Variants of a minibinder against very short patch repair endonuclease

The binder covers a surface of the bacterial very short patch repair endonuclease where loops and helices present aromatic and aliphatic side chains, flanked by charged ones. All structures and binding effects described here come from computation, not experiment, and may be mistaken.

Target sequence: MVDVLTSEQRRYNMSRIKGGNTKPELLIRRALHAEGFRYRLHQRDLAGRPDIVLPKYHTVIFVHGCFWHGHDCHLVKKVDTRAEFWQSKLSGNVARDRDAMGALQADGWKVAVVWECALRGTTKRPLRTVTRHLTKYITGGKAAVLDIAGTESPGG

Starting binder sequence: MPELDSATEMAEWLREKRRELQRLLAESLEAARRFLSEVSYQVLMIGDEFERDHPDQDEYDDFRETASDEMFGIFDDFFEETQ

Computed backbone of the complex, before any changes:
Amino acid sequence: MVDVLTSEQRRYNMSRIKGGNTKPELLIRRALHAEGFRYRLHQRDLAGRPDIVLPKYHTVIFVHGCFWHGHDCHLVKKVDTRAEFWQSKLSGNVARDRDAMGALQADGWKVAVVWECALRGTTKRPLRTVTRHLTKYITGGKAAVLDIAGTESPGG
Amino acid sequence: MPELDSATEMAEWLREKRRELQRLLAESLEAARRFLSEVSYQVLMIGDEFERDHPDQDEYDDFRETASDEMFGIFDDFFEETQ
Repeated sequence: MVDVLTSEQRRYNMSRIKGGNTKPELLIRRALHAEGFRYRLHQRDLAGRPDIVLPKYHTVIFVHGCFWHGHDCHLVKKVDTRAEFWQSKLSGNVARDRDAMGALQADGWKVAVVWECALRGTTKRPLRTVTRHLTKYITGGKAAVLDIAGTESPGG
Repeated sequence: MPELDSATEMAEWLREKRRELQRLLAESLEAARRFLSEVSYQVLMIGDEFERDHPDQDEYDDFRETASDEMFGIFDDFFEETQ
């Protein structure tokens, strides 16, 4: 079978190696929109500039890339020097995230964090499951923080 | 260390790094691991330089998100090969 692709199709196919071409944030925005939620994006005057803001529910959502936000997840643990390249370069990001969450909570916001490893790759969860947890949290959650990460391990 | 002035340049650079990783994975897991560690360090250093040189927070956010997306794919390639 001869596979003939346009330049645009070829670039699209290359960008989808091992994962979807949709950014994790967009997956969540589309899922919430489909559930009927209204939200604001990247509100700059809130601590940490949350990706998604639902003022009606006093809830903010961060969709975090695991690399930049220093997430100790199954994918990153396999790199021997993870702890070392984490040390000084990512510690500032982790501290900044912690401070922003504290400031948001002090102002009465519920904070949800959805990690990239929950949305793509070998540890991803079904998007329907992530969406269900988010909608329950938005509409009736009492906890100050909801943290949604990928599955713990494919084999235990 | 490259001088990268846009999210597009970062993405192109990282896609080249991903191809090199795939080549190394066919030869040596140890070499691939060291390469991935070096690329990770370089991405952090390039990010610091980009933030200093680009005061527009939207531009920096786009750069970071693009780098994170590409790095996730690179880590996933490595992870899959060690399963």

The 83-residue binder meets this surface mainly through its second and third helices. Each round mutates the baseline, meaning the best binder so far.

Round 1 combines p.Glu65Asp and p.Asp69Tyr in helix 3 with p.Phe78Gln in the loop that follows. Glu65 lies near the target's Glu25 and Asp51, Asp69 pairs with target Arg120 beside Glu116, and Phe78 rests on target Val79. Predicted binding is stronger, and all three mutations enter the baseline. Tyr69 hydrogen-bonds to the target's Asn21 and contacts its Lys23, Pro24 and Arg120, Asp65 stays near target Glu25, and Gln78 has no stable partner. Less repulsion between acidic groups may help, although the mutations cannot be credited separately.

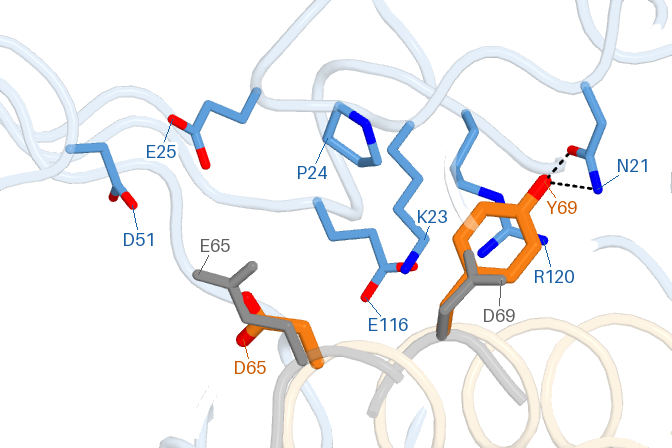
Mutations p.Asp69Tyr and p.Glu65Asp, with old side chains gray, new ones orange, and target residues including Asn21, Glu25 and Arg120 blue. Here and below, any dashes link polar atoms that lie close in one sampled model; the description keeps to bonds found in a majority of the models.

Round 2 tests p.Asp77Tyr at a helix 3 position with no lasting target contact. Predicted binding is essentially unchanged, so Asp77 stays. The tyrosine reaches the target's Asn13 and makes a backbone hydrogen bond with its Lys78, but the binder shifts and its Asp76 leaves target Gly121 and Thr122. Gains and losses may cancel.

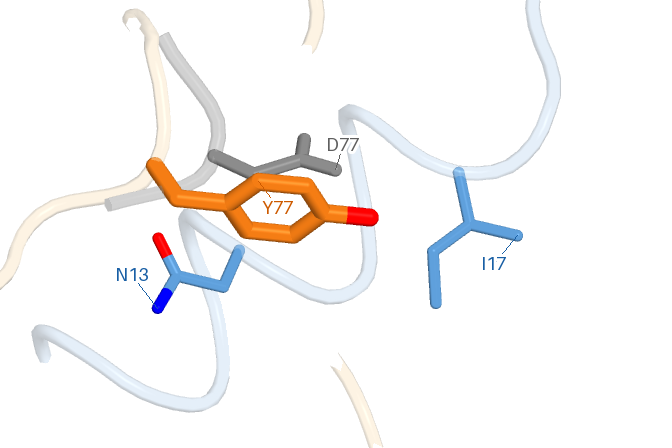
Mutation p.Asp77Tyr near target Asn13 and Ile17, with the old binder superposed on the new pose.

In round 3, p.Met71Leu replaces a helix 3 methionine that lies against target Phe67. Predicted binding is much weaker, and the variant is dropped. It has no reliable placement on the target, perhaps because branched leucine cannot fit against the ring as flexible methionine does.

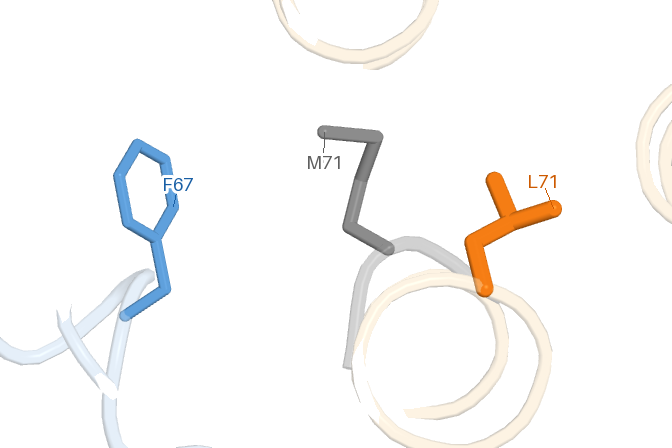
Mutation p.Met71Leu beside target Phe67.

Round 4 makes p.Glu81His in the terminal loop, where the glutamate has no regular target partner. The result is stronger predicted binding, and His81 is kept. The histidine also lacks a partner, so the contacts do not explain the gain.

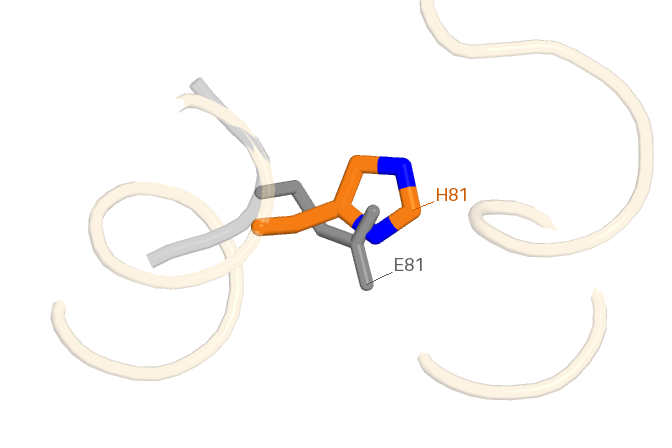
Mutation p.Glu81His, with no target residue near enough to draw.

Round 5 joins p.Met45Ala in helix 2, p.Gln57Glu in helix 3 and p.Phe79Ala in the loop. On the target, Phe85 meets the methionine, Arg49 the glutamine, and His74, Thr122 and Pro154 the phenylalanine. Binding is predicted to be weaker, and the baseline stands. Glu57 still contacts target Arg49, while Ala45 and Ala79 only graze target Phe85 and Leu75, respectively. Reduced packing is a plausible cause.

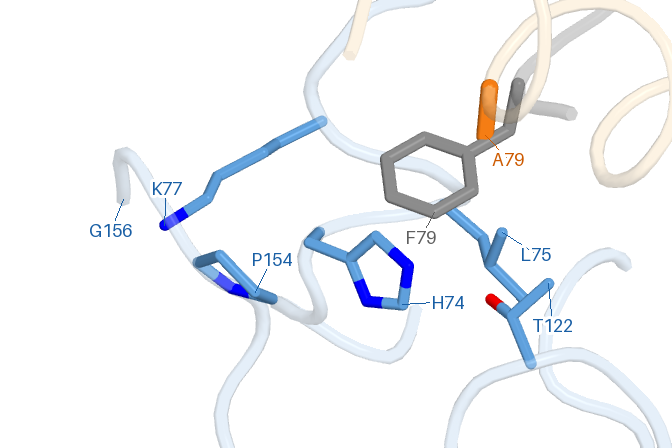
Mutation p.Phe79Ala near target His74, Leu75, Thr122 and Pro154.

Round 6 brings together p.Tyr41Asp in helix 2 and p.Met71Val and p.Asp76Leu in helix 3. Tyr41 lies on target Arg82 and Phe85, Met71 meets target Phe67, and Asp76 hydrogen-bonds to target His74 and Thr122. Predicted binding becomes far weaker, and none is kept. No dependable complex emerges. Replacing Met71 may contribute, as in round 3, but the effects are inseparable.

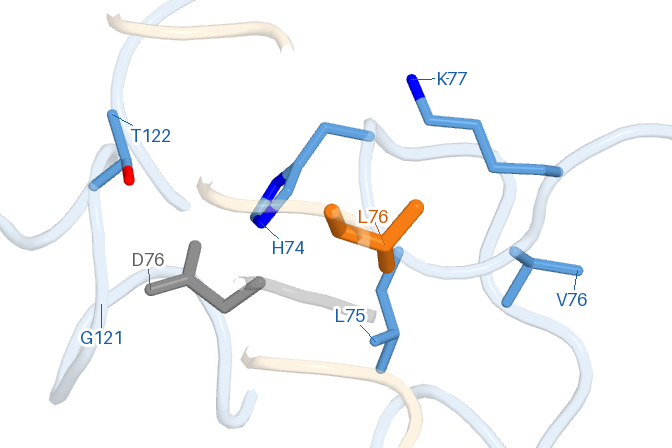
Mutation p.Asp76Leu, superposed on the earlier pose, near target His74, Gly121 and Thr122.

Round 7 comprises p.Arg15Asn, p.Arg64Tyr and p.Phe79Leu. Arg15 in helix 1 brushes target Gly19, Arg64 in helix 3 leans on target Trp68, and Phe79 contacts target His74, Thr122 and Pro154. The variant shows much weaker predicted binding and is set aside. Its bound position is uncertain, and the responsible mutation cannot be identified.

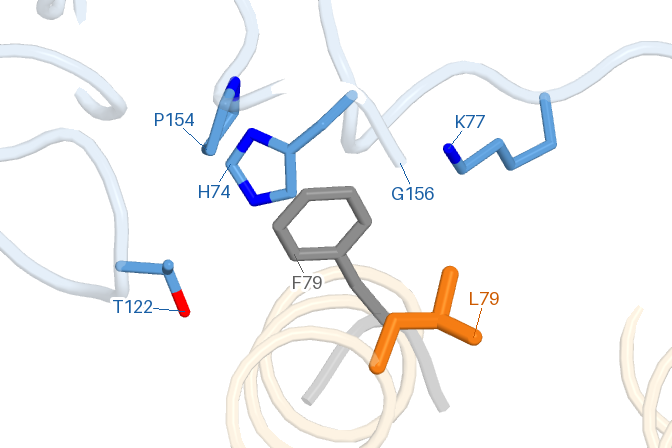
Mutation p.Phe79Leu, placed on the earlier pose, beside target His74, Thr122 and Pro154.

In round 8, p.Leu44Arg alters a helix 2 leucine nestled among the target's Phe67, Trp68 and Lys89. Predicted binding is far weaker, so Leu44 stays. The variant finds no convincing pose, probably because a positive charge suits this largely nonpolar site poorly.

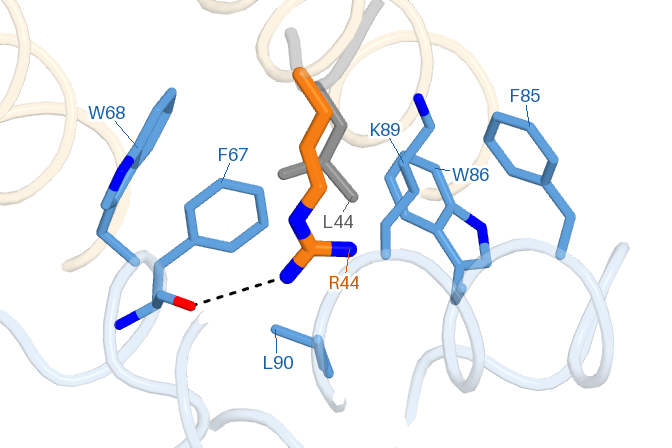
Mutation p.Leu44Arg among target Phe67, Trp68, Phe85 and Lys89.

Round 9 examines p.Tyr69His, where the tyrosine hydrogen-bonds to the target's Asn21 and touches its Pro24 and Arg120. Little changes in predicted binding, and Tyr69 remains. The histidine still contacts target Asn21 and Arg120 and hydrogen-bonds to target Glu116, suggesting that either polar ring can serve.

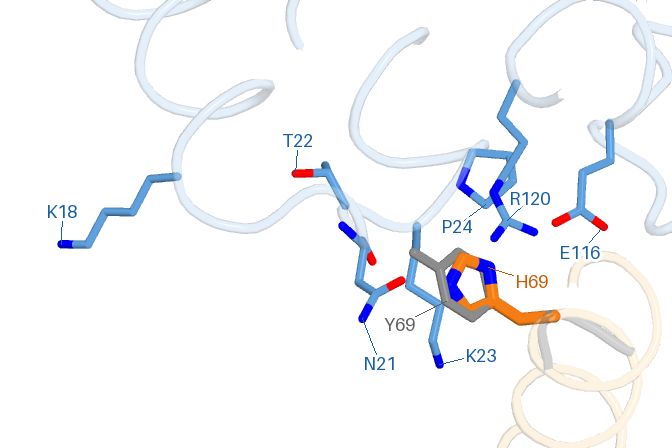
Mutation p.Tyr69His near target Asn21, Glu116 and Arg120.

Round 10 introduces p.Gln57Met at the glutamine alongside target Arg49. Much weaker predicted binding follows, and the baseline is retained. The complex cannot be modelled with confidence. A polar group may be preferred beside the arginine, though the old contact hardly explains so large an effect.

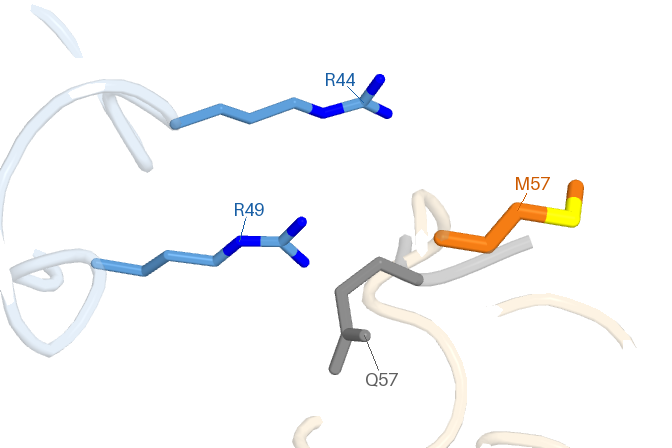
Mutation p.Gln57Met near target Arg44 and Arg49.

In round 11, p.Gln78Phe puts the starting residue back where the glutamine has no persistent contact. Predicted binding is stronger, and Phe78 joins the baseline. It lies against target Lys78, while binder Leu36 gains contact with target Val79. Added nonpolar packing probably helps, which suggests that round 1 owes its gain to one or both of its other mutations.

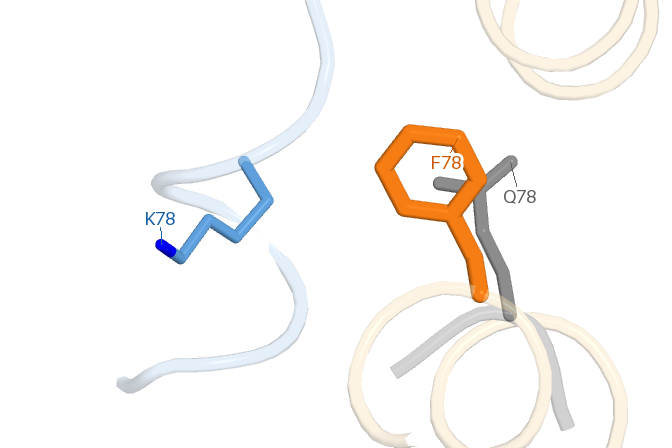
Mutation p.Gln78Phe beside target Lys78.

Round 12 tests p.Gln57Glu alone, with the glutamine now only skimming target Arg49. Predicted binding is about the same, and Gln57 stays. The glutamate forms a salt bridge with that arginine, a benefit perhaps offset by the cost of stripping water from the charges.

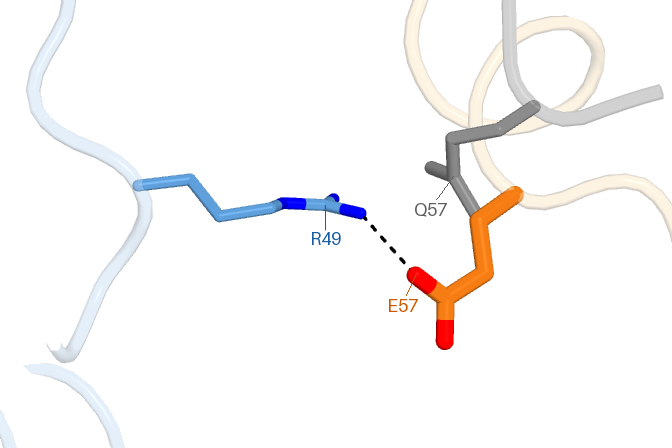
Mutation p.Gln57Glu beside target Arg49.

Round 13 combines p.Arg33Asn and p.Gly47Tyr in helix 2 with p.Phe79Asp. Arg33 touches the target's Val79 and pairs with its Asp80, Gly47 grazes target Trp68, and Phe79 meets target His74 and Thr122. Binding is predicted to be much weaker, and the set is discarded. Tyr47 rests on target Trp68 and Asp79 pairs with target Lys78, but Asn33 lacks the old salt bridge, and binder Leu36, Ser37 and Ser40 lose contacts. Loosening of helix 2 may outweigh the additions.

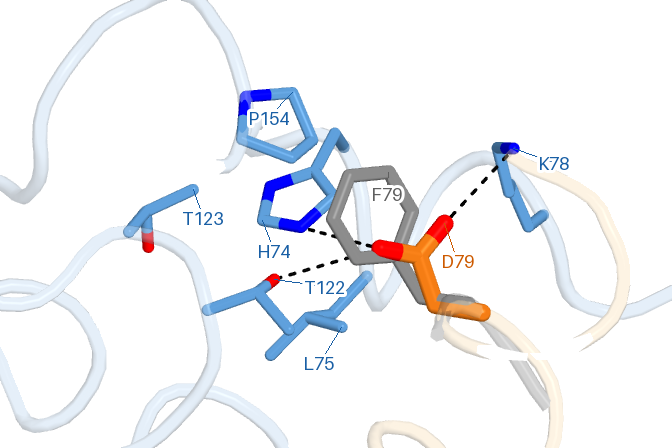
Mutation p.Phe79Asp near target His74, Leu75 and Lys78.

Round 14 makes p.Leu44Glu at the leucine now surrounded by target Phe67, Trp68, Phe85, Trp86 and Lys89. Predicted binding is far weaker, leaving the baseline intact. No trustworthy pose results. Together with round 8, this suggests that the aromatic patch disfavors a buried charge of either sign.

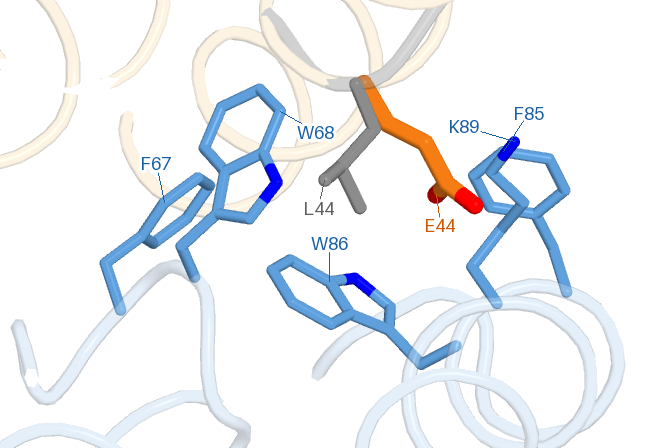
Mutation p.Leu44Glu, overlaid on the earlier pose, among target Phe67, Trp68, Trp86 and Lys89.

Round 15 isolates p.Phe79Ala, removing the ring that contacts target His74 and Thr122. The variant has weaker predicted binding and is not kept. Alanine only brushes target His74 and Leu75, and binder Ser37 loses its hydrogen bond to the backbone of target Asp80. Contacts seem to be lost without compensation, which could also account for round 5.

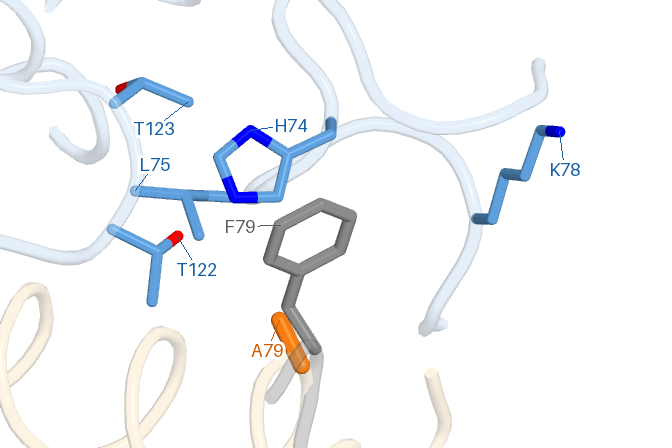
Mutation p.Phe79Ala beside target His74, Leu75 and Thr122.

Round 16 groups p.Glu38Ser, p.Tyr69Arg and p.Phe79His. Glu38 in helix 2 pairs with target Arg82, Tyr69 contacts target Asn21, Pro24 and Arg120, and Phe79 meets target His74 and Thr122. Predicted binding is weaker, so the baseline holds. Ser38 has no stable partner, while Arg69 and His79 lie against target Lys23 and Lys78, respectively. The lost salt bridge and altered packing may both contribute.

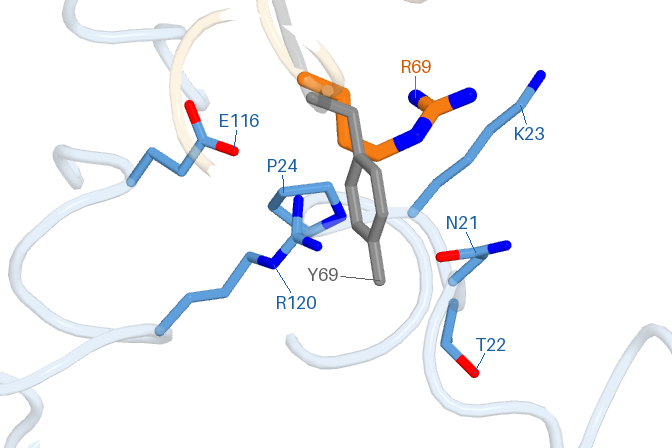
Mutation p.Tyr69Arg near target Asn21, Lys23, Pro24 and Arg120.

In round 17, p.Phe79Pro replaces the same ring beside target His74 and Thr122. Predicted binding is stronger, and Pro79 is adopted. Proline scarcely reaches target Lys78, but the binder shifts, bringing its Tyr41, Leu44 and Met45 against target Trp86, Leu90 and Lys89, respectively, as Leu44 leaves target Phe85 and Trp86. Unlike alanine, proline restricts the backbone, which may favor this arrangement.

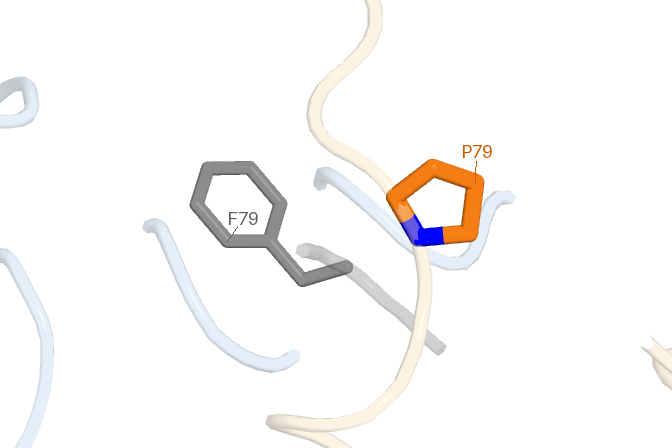
Mutation p.Phe79Pro, with the old binder superposed on the new pose and no target residue close enough to show.

The round 17 variant is the best overall, with much stronger predicted binding than the start. It carries p.Glu65Asp, p.Asp69Tyr, p.Phe79Pro and p.Glu81His.

Final binder sequence: MPELDSATEMAEWLREKRRELQRLLAESLEAARRFLSEVSYQVLMIGDEFERDHPDQDEYDDFRDTASYEMFGIFDDFPEHTQ

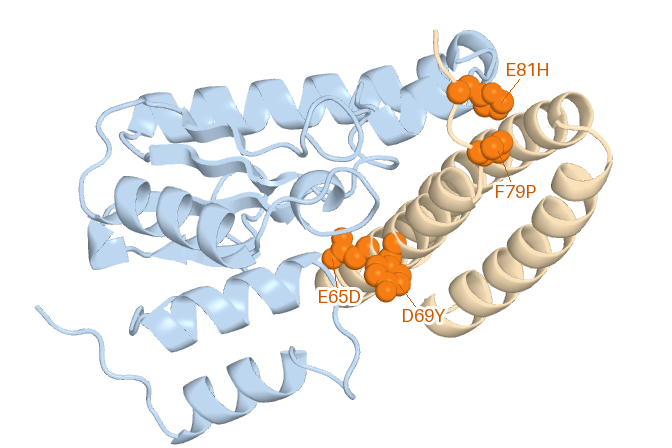
The final complex, with the target pale blue, the binder pale orange, and side chains that differ from the start as orange spheres.

The predictions favor a binder that covers the target's Phe67 and Trp68 with well-fitted nonpolar side chains, notably Leu44 and Met71. Binder Tyr41, Phe72, Phe75 and Phe78 extend the packing, though only position 78 among these is tested alone. Around this core, binder Asp48, Asp58, Asp61 and Asp62 pair with basic target residues in the model. Binder position 69 accepts tyrosine or histidine, and position 57 glutamine or glutamate. In the binder's loop, histidine is favored over glutamate at 81, and proline over phenylalanine at 79. The predictions argue against a charge at binder position 44, leucine at 71, methionine at 57 and alanine at 79, and they show that an extra contact or salt bridge need not improve a design.